# Shaping a nanobody against the bL12 C-terminal domain

The starting design was a 121-residue nanobody that set all three binding loops, CDR1 to CDR3, against a flowering-plant protein containing the C-terminal domain of large ribosomal subunit protein bL12.

Starting design: QVQLVESGGGLVQPGGSLRLSCAASGFFLHIYGMTWVRQAPGKGPEWIATIRSGGIIYYADSTKGRFTISRDNAKNTLYLQMTSLKPEDTALYYCARSFGSDPESFDYAYRGPGTQVTVSS

Target: MGLNRYGPALSGPMSSGPAGGAAAAGADSKPAEKTVFDIKLEKFDAAAKIKIIKEVRSFTDLGLKEAKDLVEKVPAVLKKGLTKEEATAIAEKLKELGATVVLE

Predicted structure:
Amino acid sequence: MGLNRYGPALSGPMSSGPAGGAAAAGADSKPAEKTVFDIKLEKFDAAAKIKIIKEVRSFTDLGLKEAKDLVEKVPAVLKKGLTKEEATAIAEKLKELGATVVLE
Amino acid sequence: QVQLVESGGGLVQPGGSLRLSCAASGFFLHIYGMTWVRQAPGKGPEWIATIRSGGIIYYADSTKGRFTISRDNAKNTLYLQMTSLKPEDTALYYCARSFGSDPESFDYAYRGPGTQVTVSS
Repeated sequence: MGLNRYGPALSGPMSSGPAGGAAAAGADSKPAEKTVFDIKLEKFDAAAKIKIIKEVRSFTDLGLKEAKDLVEKVPAVLKKGLTKEEATAIAEKLKELGATVVLE
Repeated sequence: QVQLVESGGGLVQPGGSLRLSCAASGFFLHIYGMTWVRQAPGKGPEWIATIRSGGIIYYADSTKGRFTISRDNAKNTLYLQMTSLKPEDTALYYCARSFGSDPESFDYAYRGPGTQVTVSS
């Protein structure tokens, strides 16, 4: 009798246990400086919503509906994978318009 | 501060070619949508081409197949390569930073002073 052949039980949990490739950074690791930033919209003045949507469209490939939906989902990541200088420039413009933004 | 400065205009014969440049400073050009617009004497502005931040390109029907928009991120410069030029292409050409997907609004926060293109035999 093949009790050992109980279907998915042999393939499920055992196959999800990867080998110890998850070694934590050792004590000799140095902190890496963050070189890639995302811009997150935390909130915005309601009076500035249209201007913020227009600005978001200027640095994303989103259409009007998609940009409006994104801005209305706050808090939301607006753009990923920027240098510090690029992210700072966009964040400063958004803050001028009445947005609260963070760089992550 | 944001600045856009066009160059490369001039007098050219029908059928000729020119490459216009738009040097940007004060912002990273590739992050934003950028647009070429032309305006002939006594006429309203005419949208020519847009390159979006993600690289998607749109052309006006009047110049499609003859004009090519491109950019060089290292030089922070936008280009318009023009071929098969016609007298009807005579205009002041300027670049602008777009607000999203509606370049025909002509409501640009920033534009350059333009460079004159004259097509005449």

Numbering is sequential along each chain and follows no antibody scheme. Target residues are labelled as such, and all others belong to the binder. Every structure and binding effect here was computed, and none was measured.

In CDR1, Phe28, His30 and Ile31 met the target helix bearing Glu85, Glu86 and Ile90, while Tyr32 and Gly33 lay by target Ser58. In CDR2, Arg52, Ser53 and Gly54 gathered around Asp61 in a target loop. In CDR3, Phe99 rested on target Lys54, which also formed a salt bridge with binder Asp107.

## The acidic helix and the target's Asp61 loop

Round 1 put histidine in place of Phe28, glutamine in place of Arg52 and lysine in place of Arg97. Phe28 had rested on target Glu85 and Glu86, Arg52 had leaned on target Asp61, and Arg97 had grazed target Glu55. The predicted effect was weaker binding than the starting design's. His28 and Gln52 kept the same partners, Lys97 formed a salt bridge with target Glu55, and Ser101 gained a backbone hydrogen bond to target Asp61. These contacts did not explain the loss.

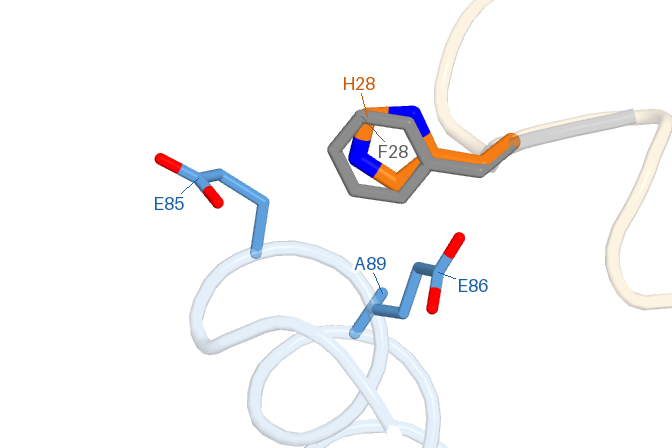
Histidine in place of Phe28 near target Glu85, Glu86 and Ala89, with the old binder laid onto the new pose, the old side chain gray, the new one orange and target residues blue. Here and below, any dashes link polar atoms that lie close in one sampled model; the description keeps to bonds found in a majority of the models.

Round 2 tried leucine in place of Gly100, a CDR3 residue in faint contact with target Arg57 and Ser58. Here the replacement lowered predicted binding. Leu100 settled against target Asp61, but the backbones of Gly33 and Gly54 lost their hydrogen bonds to target Ser58 and Asp61, respectively. Making room for leucine may have unseated the neighbouring loops.

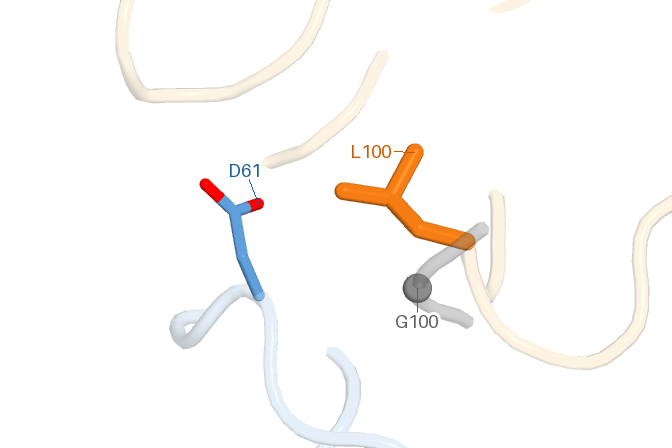
Leucine in place of Gly100 beside target Asp61, with the old binder laid onto the new pose.

Round 3 combined lysine in place of Arg52, tryptophan in place of Ser53 and tryptophan in place of Gly54. All three old residues had contacted target Asp61, and Ser53 had also hydrogen-bonded to the backbone of target Phe59. The model predicted greatly impaired binding. It could not place the variant reliably, so no new contacts could be read. Two large rings probably overfilled a turn built from small residues, though none of the three replacements was tested alone.

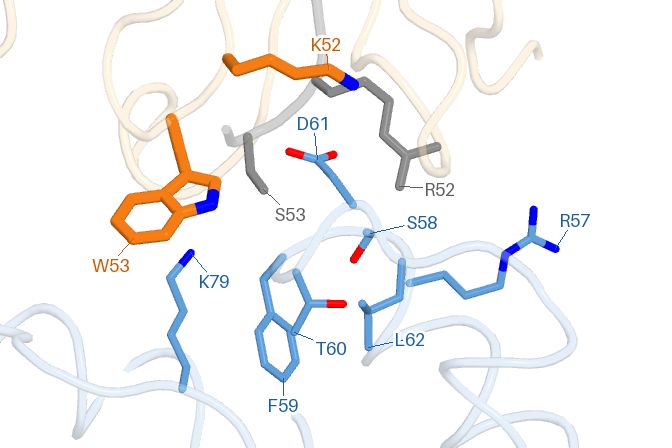
Tryptophan in place of Ser53 and lysine in place of Arg52, with target Arg57 through Leu62 and Lys79.

Round 4 brought asparagine in place of Ser53, tyrosine in place of Ser101 and threonine in place of Asp102. Ser53 had bonded to target Phe59 and Asp61, while the two CDR3 residues had no lasting partner. When introduced together, the replacements impaired modelled binding. Asn53 kept only the bond to the target Phe59 backbone, Tyr101 found no partner, and Thr102 brushed target Arg57. Losing serine's bond to target Asp61 was one plausible cause.

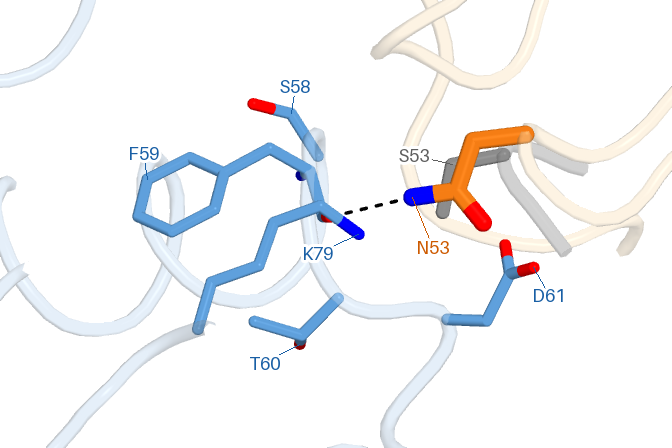
Asparagine in place of Ser53, with target Ser58 through Asp61 and Lys79.

Round 5 put glycine in place of Ser101, which had made no persistent contact. With this replacement, the target was expected to find the nanobody a far tighter partner, and the variant became the running best. Gly101 lightly touched target Asp61, Leu62 and Gly63, and the Gly100 backbone gained a hydrogen bond to target Arg57. Glycine has no side chain and allows unusual backbone angles, so it probably let CDR3 settle closer to the target loop.

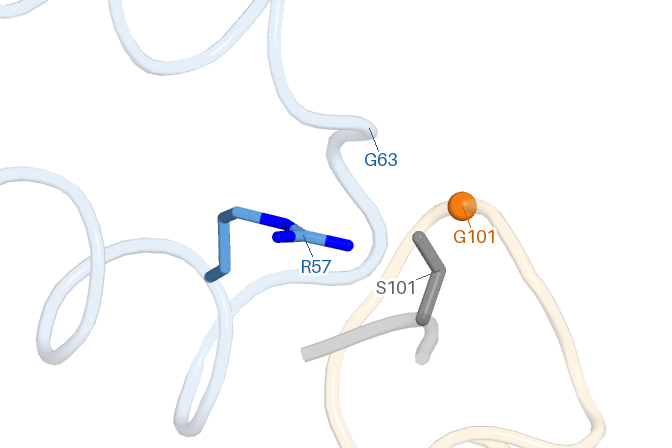
Glycine in place of Ser101, with target Arg57 and Gly63.

Round 6, with Gly101 carried forward, tested tyrosine in place of Ser53, which now hydrogen-bonded to target Asp61 through both backbone and side chain. The replacement was predicted to weaken binding greatly. Tyr53 lay against target Lys79, and the bonds to target Asp61 were gone. Both residues carry a hydroxyl, but tyrosine's ring presumably held it too far out to do serine's job.

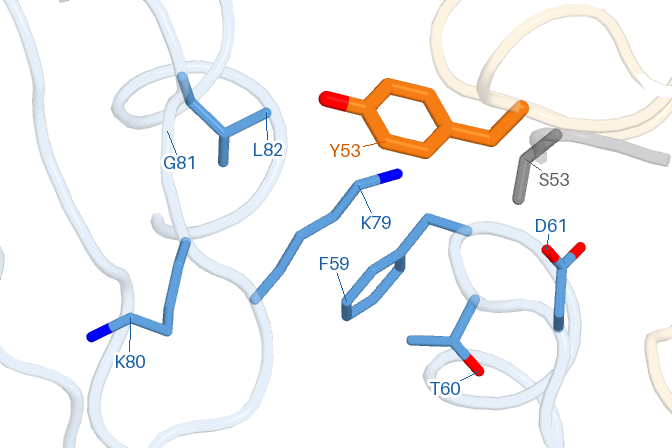
Tyrosine in place of Ser53, among target residues including Phe59, Asp61, Lys79 and Leu82.

## Backbone contacts at target Arg57 and Ser58

Round 7 placed lysine in place of Gly33, whose backbone had paired with that of target Ser58. The expected effect was much weaker binding. Lys33 only skimmed target Ser58, Ser53 traded a hydrogen bond with target Asp61 for one with target Lys79, and Phe99 came off target Arg57. With these neighbours, the long side chain seemed to disturb the fit of all three loops.

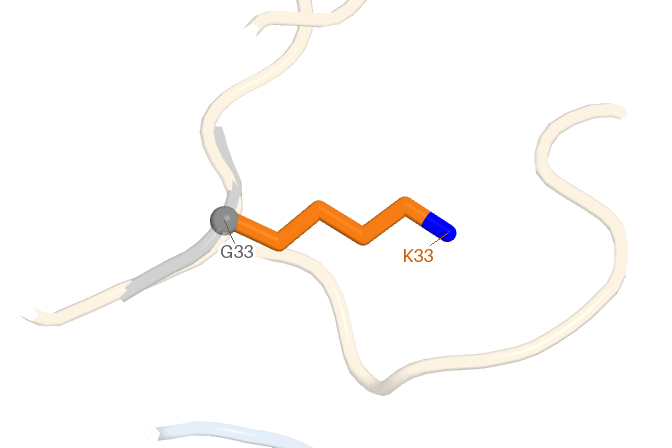
Lysine in place of Gly33, with no target residue near enough to be drawn.

Round 8 used serine in place of Gly100, whose backbone had hydrogen-bonded to target Arg57. Here computed binding fell sharply. Yet Ser100 kept the backbone pairing, bonded to the backbone of target Thr60 and touched target Asp61, whose backbone also gained a bond from binder Arg52. The contacts did not account for the result, and perhaps the loop needed a shape that only glycine adopts easily.

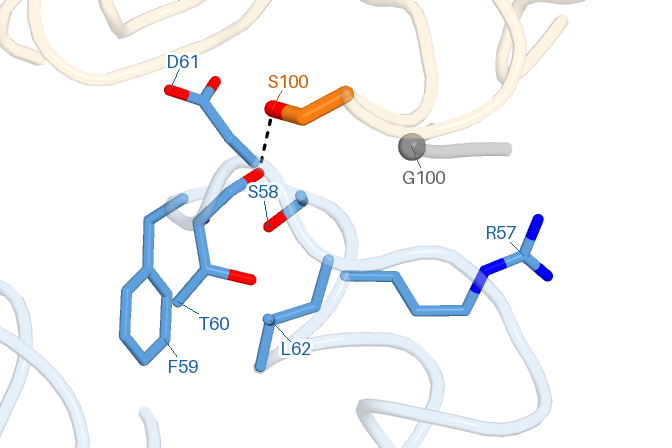
Serine in place of Gly100, with target Arg57 through Leu62.

Round 9 joined alanine in place of His30, arginine in place of Gly100 and arginine in place of Tyr110. His30 had hydrogen-bonded to target Glu86 and Gly100 to target Arg57, while Tyr110 in CDR3 had just reached target Lys93. The prediction was severely impaired binding, and no dependable pose emerged. The loss fitted a need for glycine at position 100, but the other replacements could have contributed.

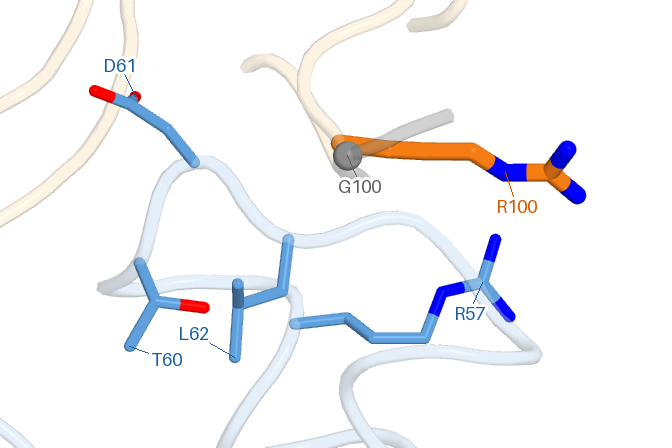
Arginine in place of Gly100, with target Arg57, Thr60, Asp61 and Leu62.

## Beside the target's glutamates

Round 10 isolated lysine in place of Arg97, at the base of CDR3, where arginine now formed a salt bridge with target Glu55. When introduced alone, it had little effect on predicted binding, and the running best kept arginine. Lys97 lost the bridge and grazed target Ser58, while Ser53 gained hydrogen bonds to target Lys79 and the target Phe59 backbone. Either the bridge mattered little or those gains offset it.

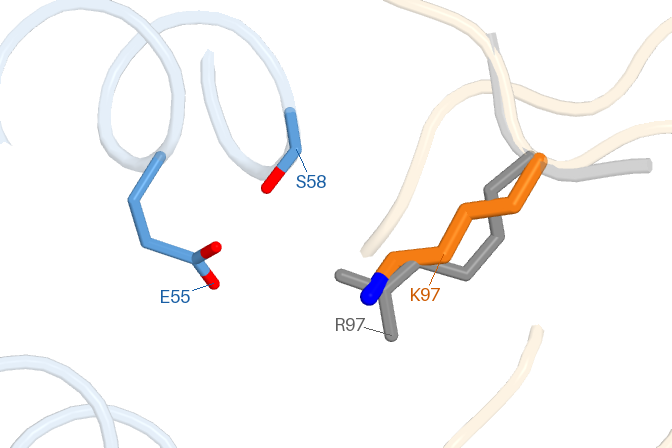
Lysine in place of Arg97, with target Glu55 and Ser58.

Round 11 set arginine in place of Phe28, whose ring had lain across target Glu85 and Glu86. The target was expected to find this variant a looser partner. Arg28 held no stable contact despite the nearby negative charges. Exposed charges are already well solvated by water, and a flat ring on the glutamates' carbon stems probably served better than a flexible cation.

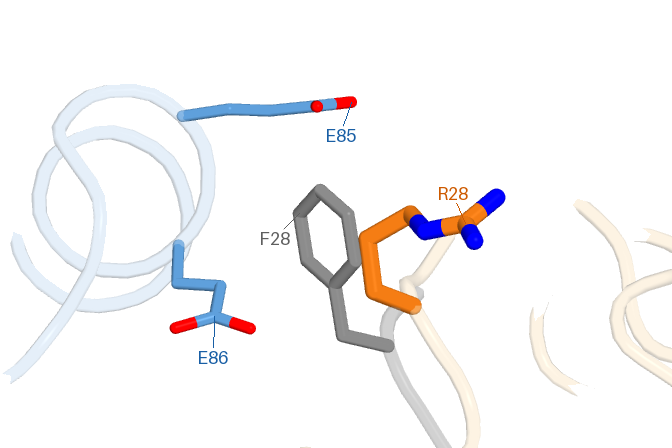
Arginine in place of Phe28, with target Glu85 and Glu86.

## The target's Lys54 helix and the adjoining loop

Round 12 combined serine in place of Arg52, arginine in place of Phe99 and arginine in place of Gly100. Arg52 had touched target Asp61, Phe99 had covered target Lys54, Arg57 and Ser58, and Gly100 had bonded to target Arg57. The set was predicted to weaken binding greatly. Ser52 and Arg100 hydrogen-bonded to target Asp61, but the backbone pairing with target Arg57 disappeared and Arg99 sat close to that residue's positive charge. Repulsion and the loss of glycine were both plausible costs.

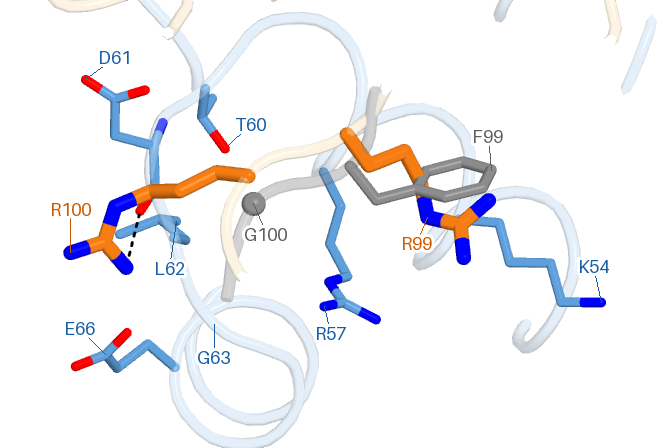
Arginine in place of both Gly100 and Phe99, among target residues including Lys54, Arg57, Asp61 and Glu66.

Round 13 tried lysine in place of Gly33, leucine in place of Phe99 and glutamate in place of Asp102. Gly33 had paired with target Ser58, Phe99 had spanned target Lys54, Arg57 and Ser58, and Asp102 had no regular partner. The computed effect was far weaker binding. Lys33 lost the pairing and brushed target Asp61, Leu99 missed target Ser58, and Glu102 remained unengaged. Lys33 had been costly alone, so this round said little about leucine.

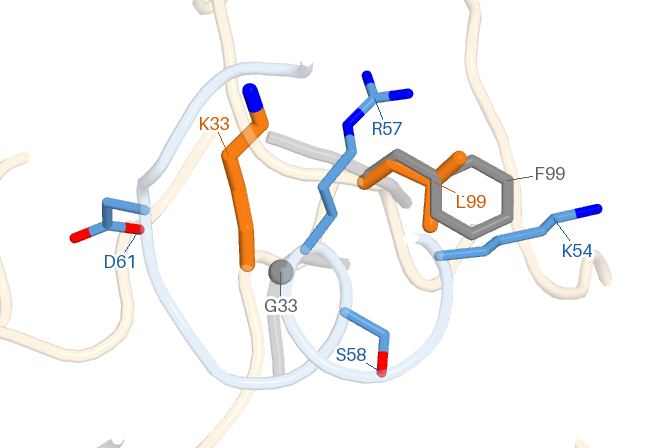
Leucine in place of Phe99 and lysine in place of Gly33, with target Lys54, Arg57, Ser58 and Asp61.

Round 14 tried lysine in place of Gly33, phenylalanine in place of Arg52 and serine in place of Gly54. Gly33 had paired with target Ser58, while the Arg52 side chain and Gly54 backbone had met target Asp61. Here the replacements raised predicted binding, and all three passed into the running best.

Lys33 only skimmed target Ser58. Phe52 lay against target Asp61, Ser54 bonded to it through both hydroxyl and backbone, and Gly101 paired with its backbone. The Ser53 side chain switched to target Lys79. Fuller hydrogen bonding around the aspartate may have explained the gain, although no single replacement could take the credit. Lys33, harmful alone, was at least tolerated with these neighbours.

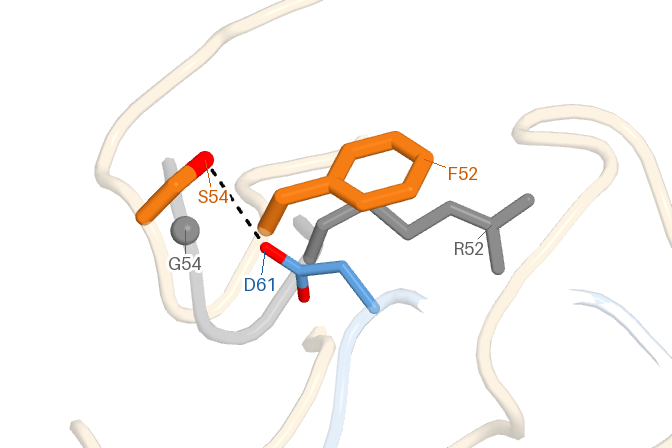
Phenylalanine in place of Arg52 and serine in place of Gly54, with target Asp61.

Round 15 gave the new running best glutamine in place of Phe99, whose ring still covered target Lys54, Arg57 and Ser58. The modelled result was greatly impaired binding. The binder shifted, Gln99 touched only target Lys54, Ile31 left target Leu82, and Gly101 lost its bond to target Asp61. The broad ring had probably steadied the whole pose.

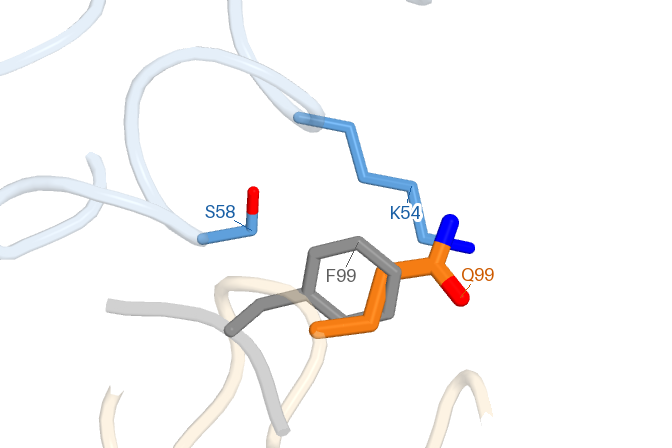
Glutamine in place of Phe99 near target Lys54 and Ser58, with the old binder laid onto the new pose.

## Packing around target Ser58 and Phe59

Round 16 put leucine in place of Ile31, which had nestled among target Phe59, Lys79, Leu82, Glu86 and Ile90. When introduced, it left modelled binding about the same, and isoleucine stayed. Leu31 kept target Lys79, Leu82 and Glu86 but lost target Phe59 and Ile90. This largely hydrophobic patch apparently accepted either branching pattern.

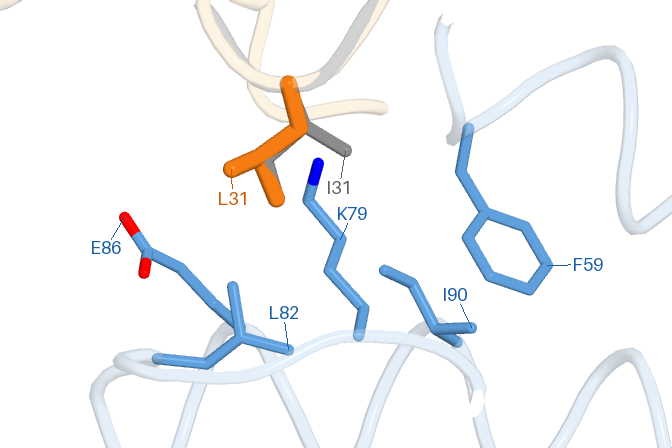
Leucine in place of Ile31, with target Phe59, Lys79, Leu82, Glu86 and Ile90.

Round 17 tested tyrosine in place of Arg97, which by now only grazed target Ser58. The target was expected to find this variant a far looser partner. No trustworthy pose was found, and so faint a contact could hardly explain the loss. Since lysine had been tolerated earlier, a long, positive side chain may have helped support the shape of CDR3.

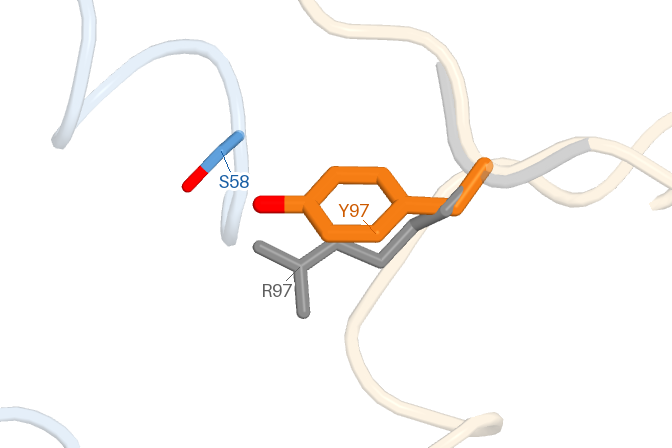
Tyrosine in place of Arg97 near target Ser58, with the variant laid onto the earlier design's pose.

Round 18 combined glycine in place of Ser54, leucine in place of Phe99 and arginine in place of Glu104. Ser54 had bonded to target Asp61, Phe99 had covered target Lys54, Arg57 and Ser58, and Glu104 in CDR3 had no lasting contact. The set was predicted to weaken binding greatly.

Gly54 scarcely reached target Asp61, Leu99 lost target Lys54, and Arg104 found no partner. Ser53 swung from target Lys79 back to target Asp61, whose backbone no longer paired with Gly101. A new salt bridge between Asp107 and target Arg57 apparently could not make up for the thinner packing and lost hydrogen bonds.

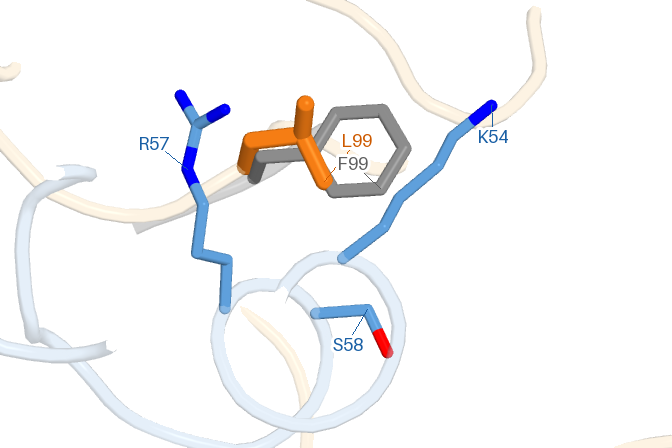
Leucine in place of Phe99, with target Lys54, Arg57 and Ser58.

Round 19 put glutamate in place of Phe99, the ring over target Lys54, Arg57 and Ser58. The predicted effect was much weaker binding. Glu99 touched target Lys54 but lay near the like charge of target Glu55. Gly100 and Gly101 lost their backbone pairings, and Ile31 left target Leu82. With both charges present on this helix, either a positive or a negative side chain probably met repulsion that a neutral ring avoided.

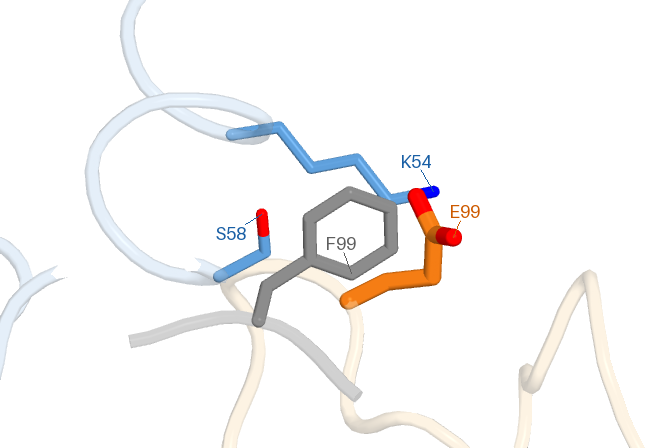
Glutamate in place of Phe99 near target Lys54 and Ser58, with the old binder laid onto the new pose.

## The whole interface

The overall best design came from round 14 and carried Lys33, Phe52, Ser54 and Gly101. It was predicted to bind far better than the starting design, with moderate confidence in the modelled interface.

Final design: QVQLVESGGGLVQPGGSLRLSCAASGFFLHIYKMTWVRQAPGKGPEWIATIFSSGIIYYADSTKGRFTISRDNAKNTLYLQMTSLKPEDTALYYCARSFGGDPESFDYAYRGPGTQVTVSS

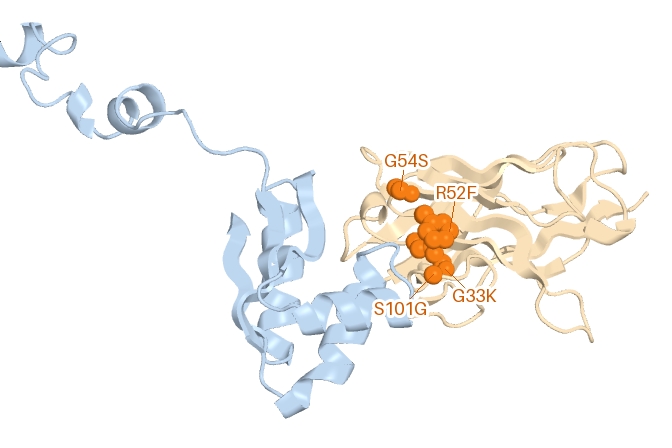
The whole final complex, with the target pale blue, the binder pale orange and the side chains that differ from the start as orange spheres.

The predictions favored a binder that approached the target's Asp61 loop with small residues. Glycines at positions 100 and 101 paired with the backbones of target Arg57 and Asp61, and serines at 53 and 54 supplied hydrogen bonds to target Asp61 and Lys79. Ser54, Phe52 and Lys33 were supported only as a set.

Around that centre, the predictions favored phenylalanine at 99 across target Lys54, Arg57 and Ser58, isoleucine or leucine at 31 by target Leu82, and phenylalanine at 28 on the acidic helix, where His30 bonded to target Glu86. Position 97 accepted arginine or lysine. The predictions argued against bulk at 53, a side chain at 100, tyrosine at 97, polar or charged residues at 99, lysine at 33 on its own, and trading a well-seated ring for a charge merely because an opposite charge lay nearby.